# A minibinder against a clostridial Rhs protein

The target was the type IV secretion protein Rhs from an unclassified Clostridium, or possibly one domain of it. Its site combined a long helix, the edge of a neighboring sheet and the hydrophobic side chains between them.

Target sequence: MSIRNSEYKLTLEDGEKIIIKRHGYQKNDAVGQSHHLNQDAAYKEVIPREEGLAIDADGNVFIDRESSHYKAHETMEEFWDRFRHGGEMEGIKPTVREYNSALKDSMVNSGFSVSDADLITEIAANQQRVYGLTEVDEVPRIPGRINAIER

Starting binder, 78 residues: SSARERIEYYIRRLMRALQGGTDDADAVLAMIRDDDFIAAAGDAAADGDDERIALLNQAIFMLVLKRRGVTVELDDDE

All structures and outcomes here were computed, and none was measured in a laboratory.

At the start, the binder's fourth helix lay along the site, with its second and third helices near target Arg129 and Val130. A short binder strand paired with target Lys9 and Thr11. Each design changed the binder and was compared with the best design so far, initially the starting sequence.

## The helical face and the sheet edge

Design 1 combined Leu18Phe, Ile38Leu, Ala59Leu and Val64Ala. Ile38 had rested on target Gly132 and Thr134, and Val64 on target Glu122, while the other two had no steady partner. The calculation strongly disfavored it. The binder shifted, and none of the new side chains held a target contact. Lost packing at positions 38 and 64 may have contributed, but no change was isolated.

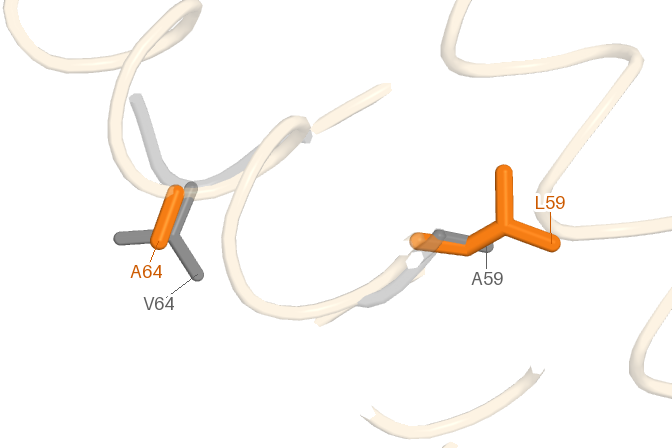
Val64Ala and Ala59Leu with the old binder laid onto the new pose, in the close-up colors of gray for old side chains, orange for new and blue for any target residues. Only one of the repeated predictions is pictured each time, with dashes for its possible hydrogen bonds; a bond that most other predictions lack is treated as absent in the text.

In design 2, Glu73Ile replaced a strand residue that lay against target Lys9 and hydrogen-bonded to it, backbone to backbone. This was disfavored. Ile73 only grazed target Asn5, and the pairing with Lys9 was gone. Isoleucine usually suits strands, so the glutamate's attraction to the lysine may have helped align this one.

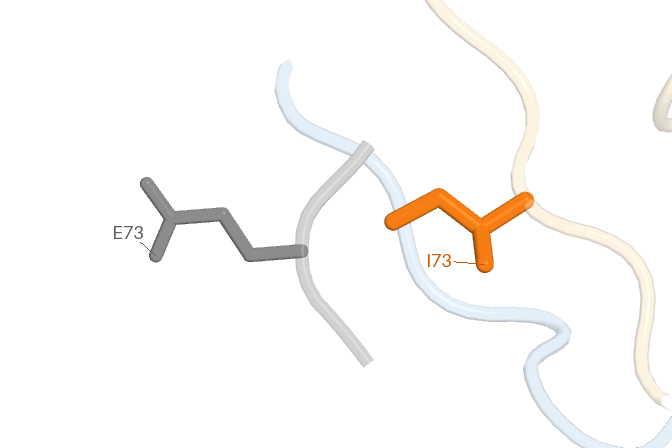
Glu73Ile, with the old binder laid onto the new pose.

Design 3 made Met15Phe, Phe61Tyr, Arg67Met and Leu74Gln. Phe61 had occupied a pocket formed by target Tyr8, Ile20, Leu53 and Ile123. Arg67 had formed a salt bridge with target Glu122, Leu74 had touched target Tyr8, and Met15 had no regular contact. The set was strongly disfavored, and the binder could not be placed reliably. Adding polar groups to hydrophobic contacts and removing a charge pair were both plausible costs.

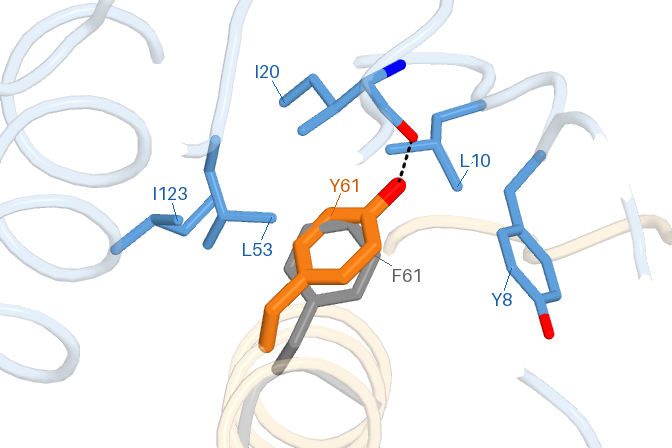
Phe61Tyr with target Tyr8, Leu10, Ile20, Leu53 and Ile123.

Leu18Ile, Arg33Gln, Ala59Leu and Val70Ala made up design 4. Arg33 had pressed against the similarly charged target Arg129, and Val70 against target Leu10 and Leu12; the others had no steady contact. The calculation disfavored the combination. Gln33 hydrogen-bonded to Arg129 and Leu59 reached target Ile3, but Ala70 left both leucines, and packing on target Val130 thinned. Those losses may have outweighed the relief of charge repulsion.

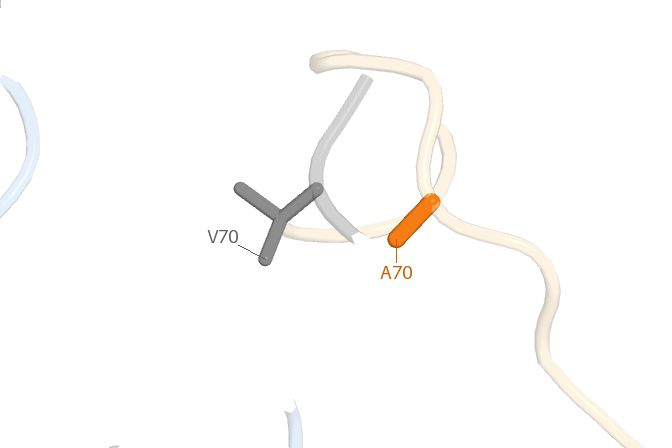
Val70Ala, with the old binder overlaid on the new pose.

## Target Glu122 and the hydrophobic surface beside it

Design 5 changed only the arginine bridging to target Glu122 from position 67, through Arg67Tyr. It was disfavored by the calculation. The tyrosine found no lasting partner, and binder contacts with target Asn126, Arg129 and Val130 were lost as well. A neutral ring was probably a poor substitute for a flexible, positive side chain beside the glutamate.

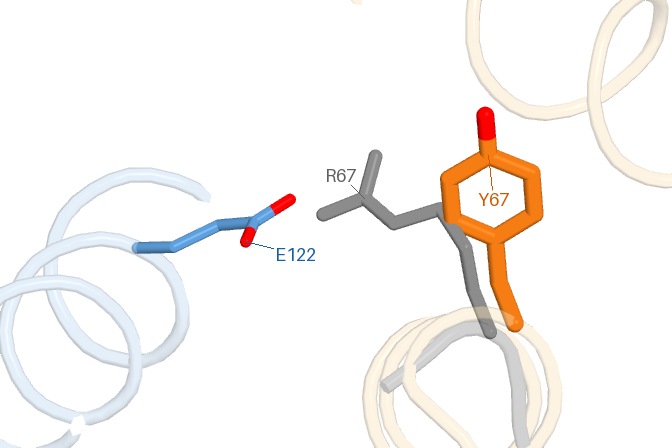
Arg67Tyr with target Glu122.

Design 6 carried Ala41Thr, Leu55Met, Phe61Ala and Arg68Met. Ala41 had touched target Val130, Leu55 target Ile3, and Phe61 the pocket. Arg68 had bridged to target Glu122, lain on Leu119 and bonded to the Ser115 backbone. The calculation strongly disfavored this design and gave no dependable pose. Emptying the pocket and removing the arginine were likely costs, though their shares could not be separated.

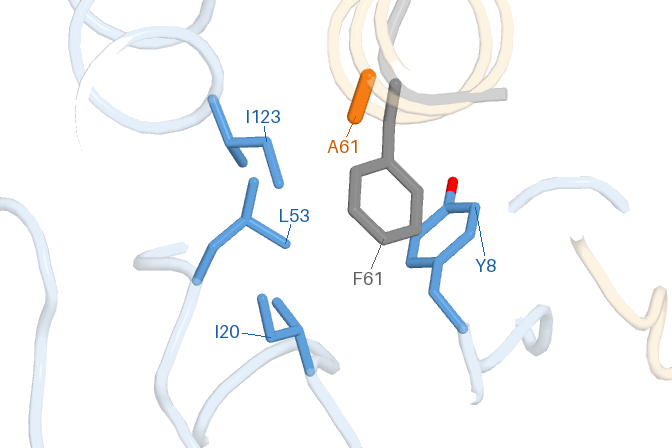
Phe61Ala with target Tyr8, Ile20, Leu53 and Ile123.

With Val70Leu, design 7 lengthened the loop residue seated on target Leu10 and Leu12. The change was disfavored. Leu70 merely brushed target Thr11 and Leu119, which suggested that this spot needed the shape of valine as well as its hydrophobicity.

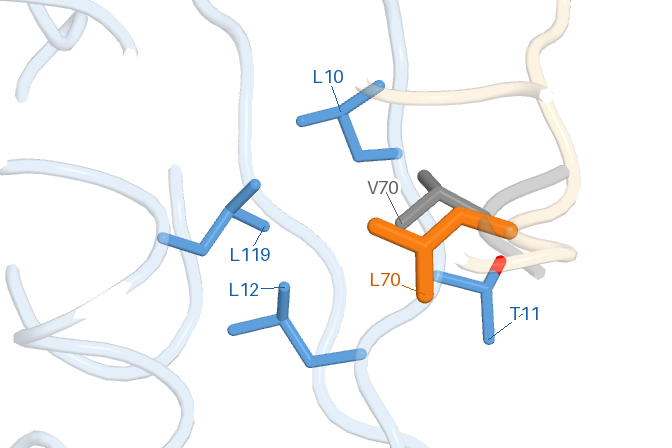
Val70Leu with target Leu10, Thr11, Leu12 and Leu119.

## The end of the target helix and the leucine patch

Design 8 introduced Ala41Leu where the binder's third helix met target Val130. It was strongly disfavored. The binder moved, Leu41 made no steady contact, and binder Phe37 also came off Val130. There was probably too little room for the larger side chain in the original arrangement.

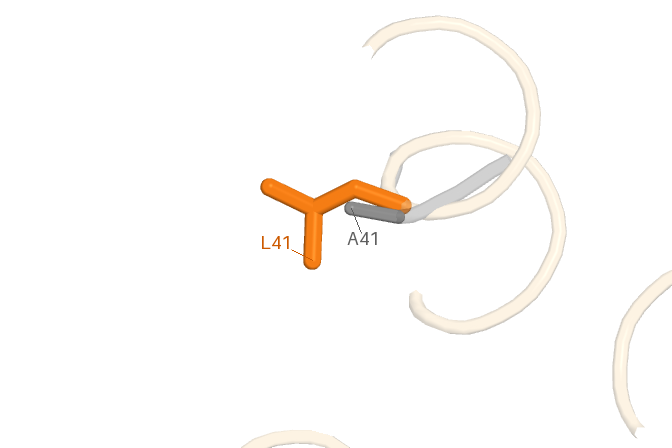
Ala41Leu, with the old binder laid onto the new pose.

Ile38Val, in design 9, trimmed a carbon from the residue touching target Gly132 and Thr134. The calculation favored it, and it was carried forward as the best design so far. Val38 kept both contacts and added target Arg129. The shorter branched side chain may have let the binder settle closer to the end of the target helix.

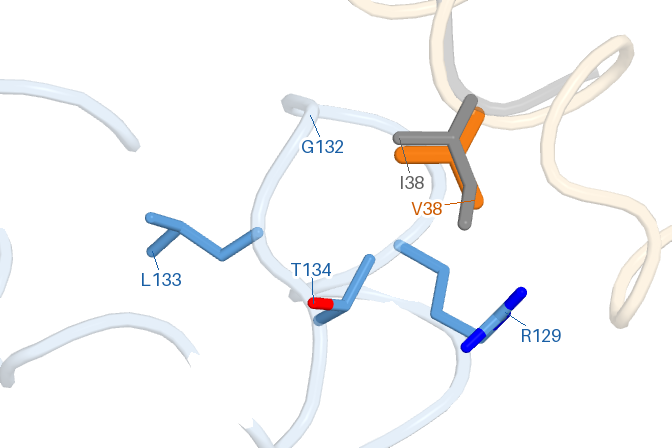
Ile38Val with target Arg129, Gly132, Leu133 and Thr134.

Design 10 brought together Leu65Glu, Val70Ala, Val72Ala and Asp76His. The first three positions had shared target Leu10 and touched target Leu119, Leu12 and Tyr8, respectively. Asp76 had only skimmed target Glu7 and Lys27. The result was strongly disfavored, with no trustworthy pose. Placing a charge on this hydrophobic patch while shrinking its neighbors probably undermined the packing.

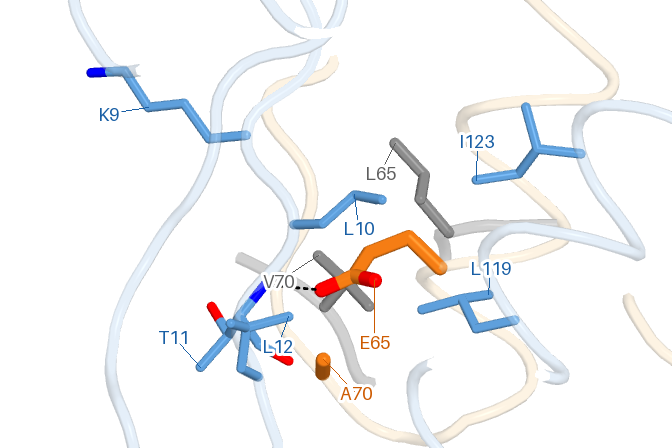
Leu65Glu and Val70Ala with target Leu10, Leu12, Leu119 and Ile123.

In design 11, Asn57Val replaced a residue that lay on target Val130 and hydrogen-bonded to target Tyr131. The calculation strongly disfavored it. Val57 held no contact, the pose shifted, and binder Val38 left target Arg129. The asparagine's polar group may have helped position the fourth helix, a job valine's side chain could not do.

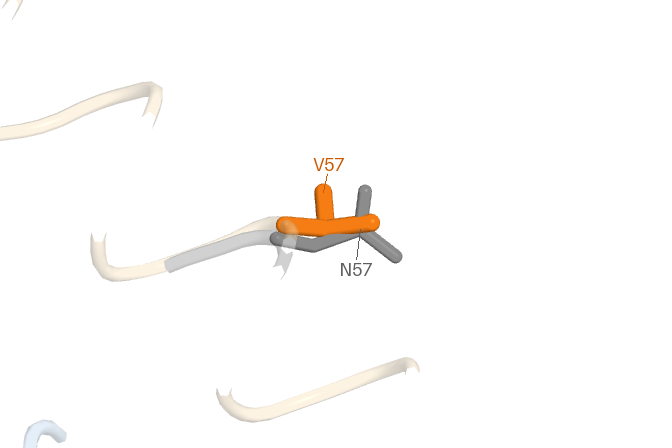
Asn57Val, with the old binder overlaid on the new pose.

Design 12 combined Ile32Asp, Arg33Trp, Ala45Val and Val70Gln. On the target, the old residues had touched Asn126, Arg129 (faintly), Tyr131 and the Leu10–Leu12 pair, respectively. This set was strongly disfavored, and the binder's placement became uncertain. Polar replacements at two hydrophobic positions offered one explanation, and added bulk at the others another.

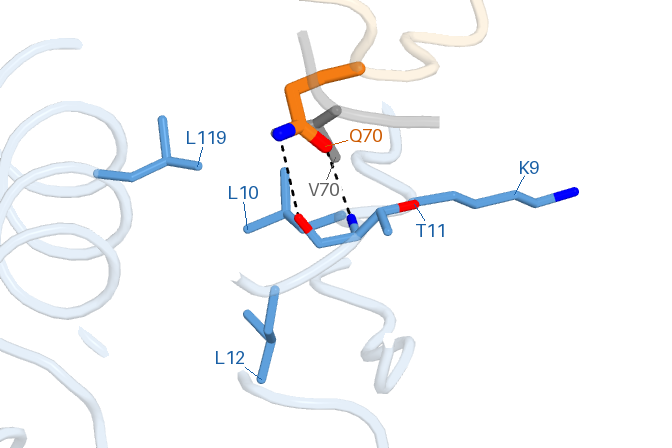
Val70Gln with target Lys9, Leu10, Thr11, Leu12 and Leu119.

Design 13 made Ile32Val, Ala45Arg, Asp50His and Asp75Thr. Ile32 had rested on target Asn126 and Ala45 on target Tyr131, while Asp75 had grazed target Lys9 and Asp50 had no steady partner. Favored by the calculation, it became the best design so far, with all four changes kept alongside Val38.

Arg45 lay against Tyr131 and hydrogen-bonded to the backbone of target Val130 and Tyr131. Arginine suits the exposed carbonyls at a helix end, which may have helped. Val32 kept Asn126 and added packing and a backbone hydrogen bond to target Arg129. Thr75 settled on Lys9, His50 made no lasting contact, and binder Asn57 traded its Tyr131 bond for packing on target Gln127. No single change could be credited.

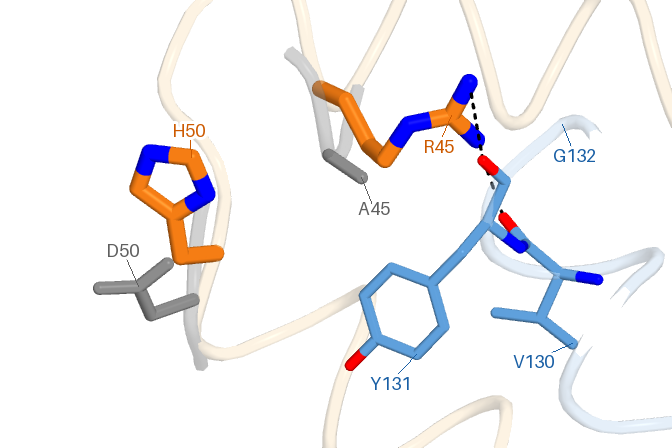
Ala45Arg and Asp50His with target Val130, Tyr131 and Gly132.

## The central pocket and the binder's tail

Phe61Leu, in design 14, replaced the ring lying among target Tyr8, Ile20, Leu53 and Ile123. The calculation disfavored it. Leucine kept the other pocket contacts but no longer reached Ile20, and binder Arg68 turned from target Glu122 to Glu13 and Asp116. The smaller side chain apparently filled the pocket less completely.

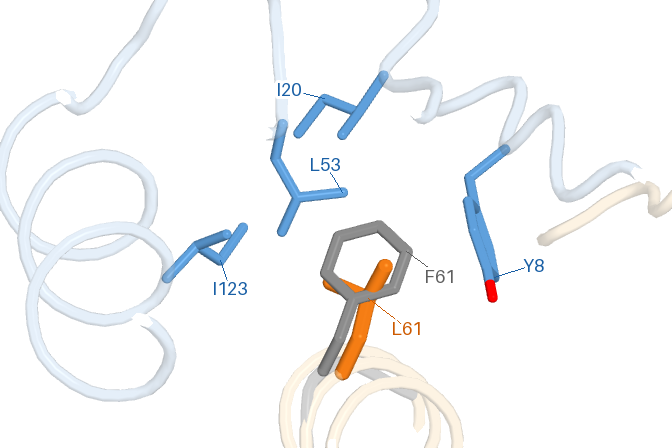
Phe61Leu with target Tyr8, Ile20, Leu53 and Ile123.

Design 15 put Asp76Thr in the tail, where the aspartate had made a backbone hydrogen bond to target Asn5. It was disfavored. Thr76 only brushed target Asn5 and Tyr25, and binder Arg68 again left target Glu122. The side chain may have influenced the tail's path, but the local contacts did not explain the more distant rearrangement.

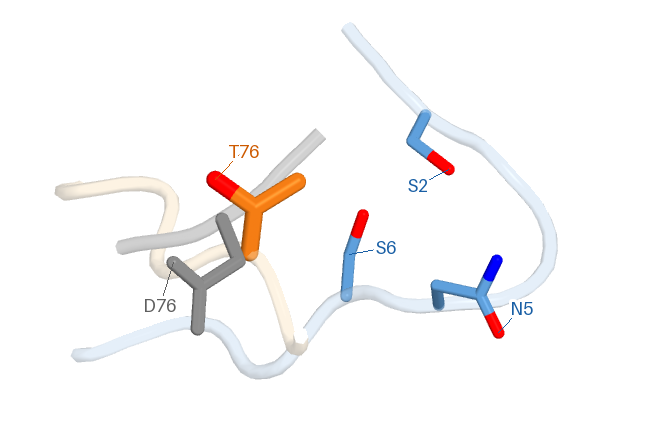
Asp76Thr with target Ser2, Asn5 and Ser6.

## The strand pairing and the helix cap

Design 16 comprised Leu18Met, Val64Ile, Val70Leu and Thr71Tyr. Val64 had touched target Glu122, Val70 had sat on target Leu10 and Leu12, and Thr71 had paired its backbone with target Thr11. Leu18 had no steady contact. The calculation strongly disfavored the set. Ile64 added target Ile123 and Asn126, but Leu70 made only glancing contacts, and Tyr71 and Met18 held none. Loosening the loop and strand probably cost more than the extra helix packing returned.

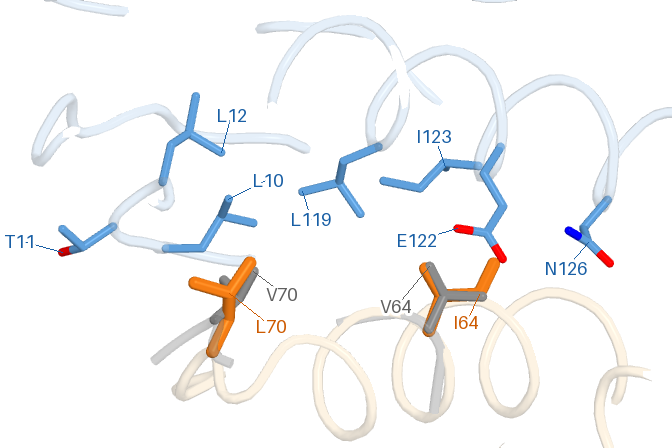
Val64Ile and Val70Leu with target Leu10, Leu12, Leu119, Glu122, Ile123 and Asn126.

Phe37Met, Arg45Pro, Arg67Lys and Asp77Glu formed design 17. Phe37 had lain on target Val130, Arg45 had capped the target helix, Arg67 had bridged to target Glu122, and Asp77 had skimmed target Ser2 and Asn5. The combination was strongly disfavored. Met37 touched target Arg129 and Val130, and Glu77 grazed target Arg4, while Pro45 and Lys67 had no steady partners. Losing both arginines' interactions was a plausible cause; keeping a positive charge at position 67 did not preserve the bridge here.

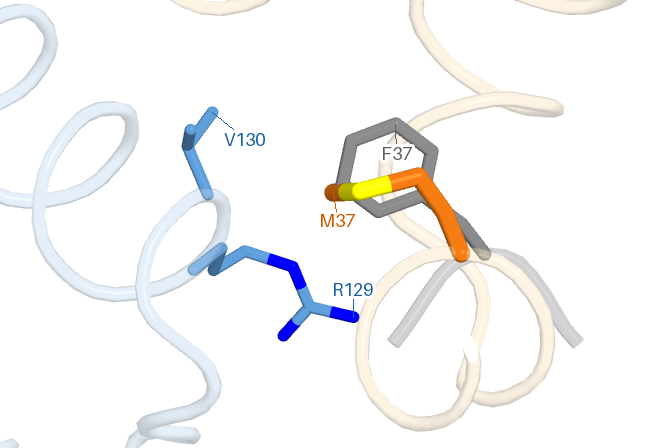
Phe37Met with target Arg129 and Val130.

Design 18 made Arg45Pro alone, replacing the residue that lay on target Tyr131 and bonded to its backbone and that of Val130. The calculation disfavored it. Pro45 lost those contacts, and binder Thr71 lost its pairing with target Thr11. This fitted a useful role for the arginine, although proline could also have distorted the binder's third helix.

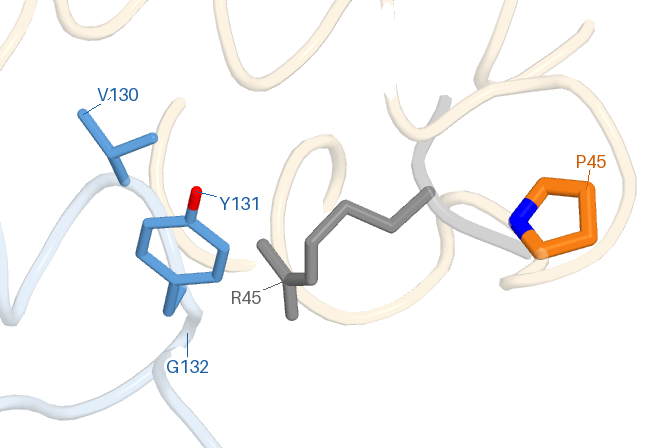
Arg45Pro with target Val130, Tyr131 and Gly132.

In design 19, Glu73Asp shortened the residue whose backbone paired with target Lys9. This change was disfavored. Asp73 held no steady contact, and binder Val70 came off target Leu12. Charge alone was evidently not enough: with isoleucine also disfavored, the position seemed to suit glutamate's combination of charge, reach and tolerance for a strand.

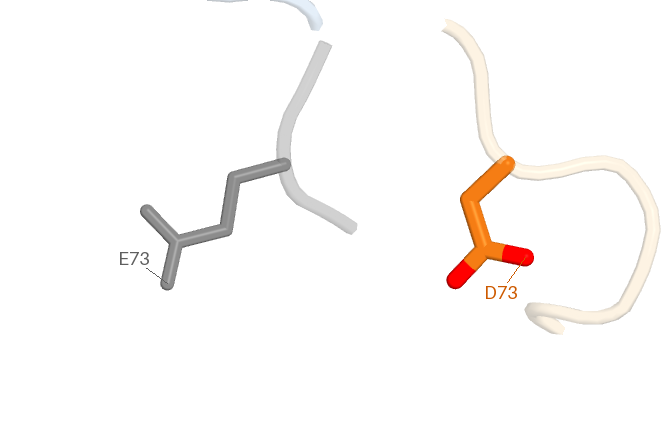
Glu73Asp, with the old binder laid onto the new pose.

## The whole interface

The best design overall was design 13, which carried Ile32Val, Ile38Val, Ala45Arg, Asp50His and Asp75Thr. The calculation favored it over the start, and its interface was predicted with confidence.

Final binder: SSARERIEYYIRRLMRALQGGTDDADAVLAMVRDDDFVAAAGDARADGDHERIALLNQAIFMLVLKRRGVTVELTDDE

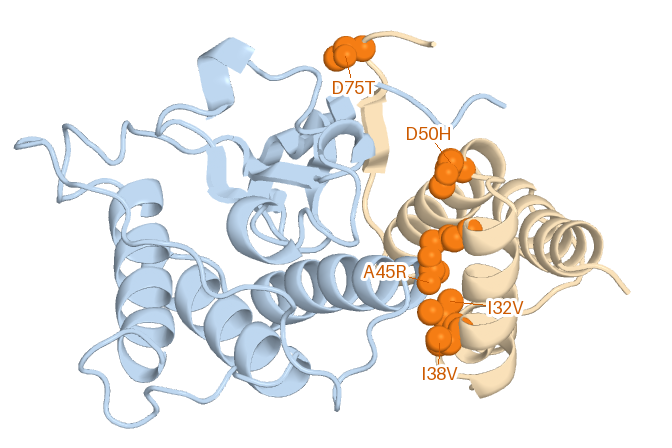
The final complex, with the target pale blue, the binder pale orange and the side chains that differ from the start as orange spheres.

The predictions favored a hydrophobic center, with binder Phe61 filling the pocket of target Tyr8, Ile20, Leu53 and Ile123, and binder Leu65, Val70 and Val72 covering target Leu10. Beside it, they favored a strand pairing binder Thr71 and Glu73 with target Thr11 and Lys9, followed by Asp76 in the tail. Arginines at binder positions 67 and 68 met target Glu122. Support for positions 65, 68, 71 and 72 came only from contacts and combined changes.

At the end of the target helix, the predictions favored compact residues at binder positions 38 and 41, valine and alanine, and a polar asparagine at 57. Val32 and the helix-capping Arg45 belonged to a favored combination, though neither was added alone.

The calculated outcomes argued against extra bulk at binder positions 41 and 70, a smaller side chain at 61, a hydrophobic replacement at 57, proline at 45 and loss of the salt bridge at 67. Combinations that put polar groups on the hydrophobic center were also disfavored. Even conservative changes such as Val70Leu and Glu73Asp carried a predicted cost, so side-chain shape and length appeared to matter alongside chemical class.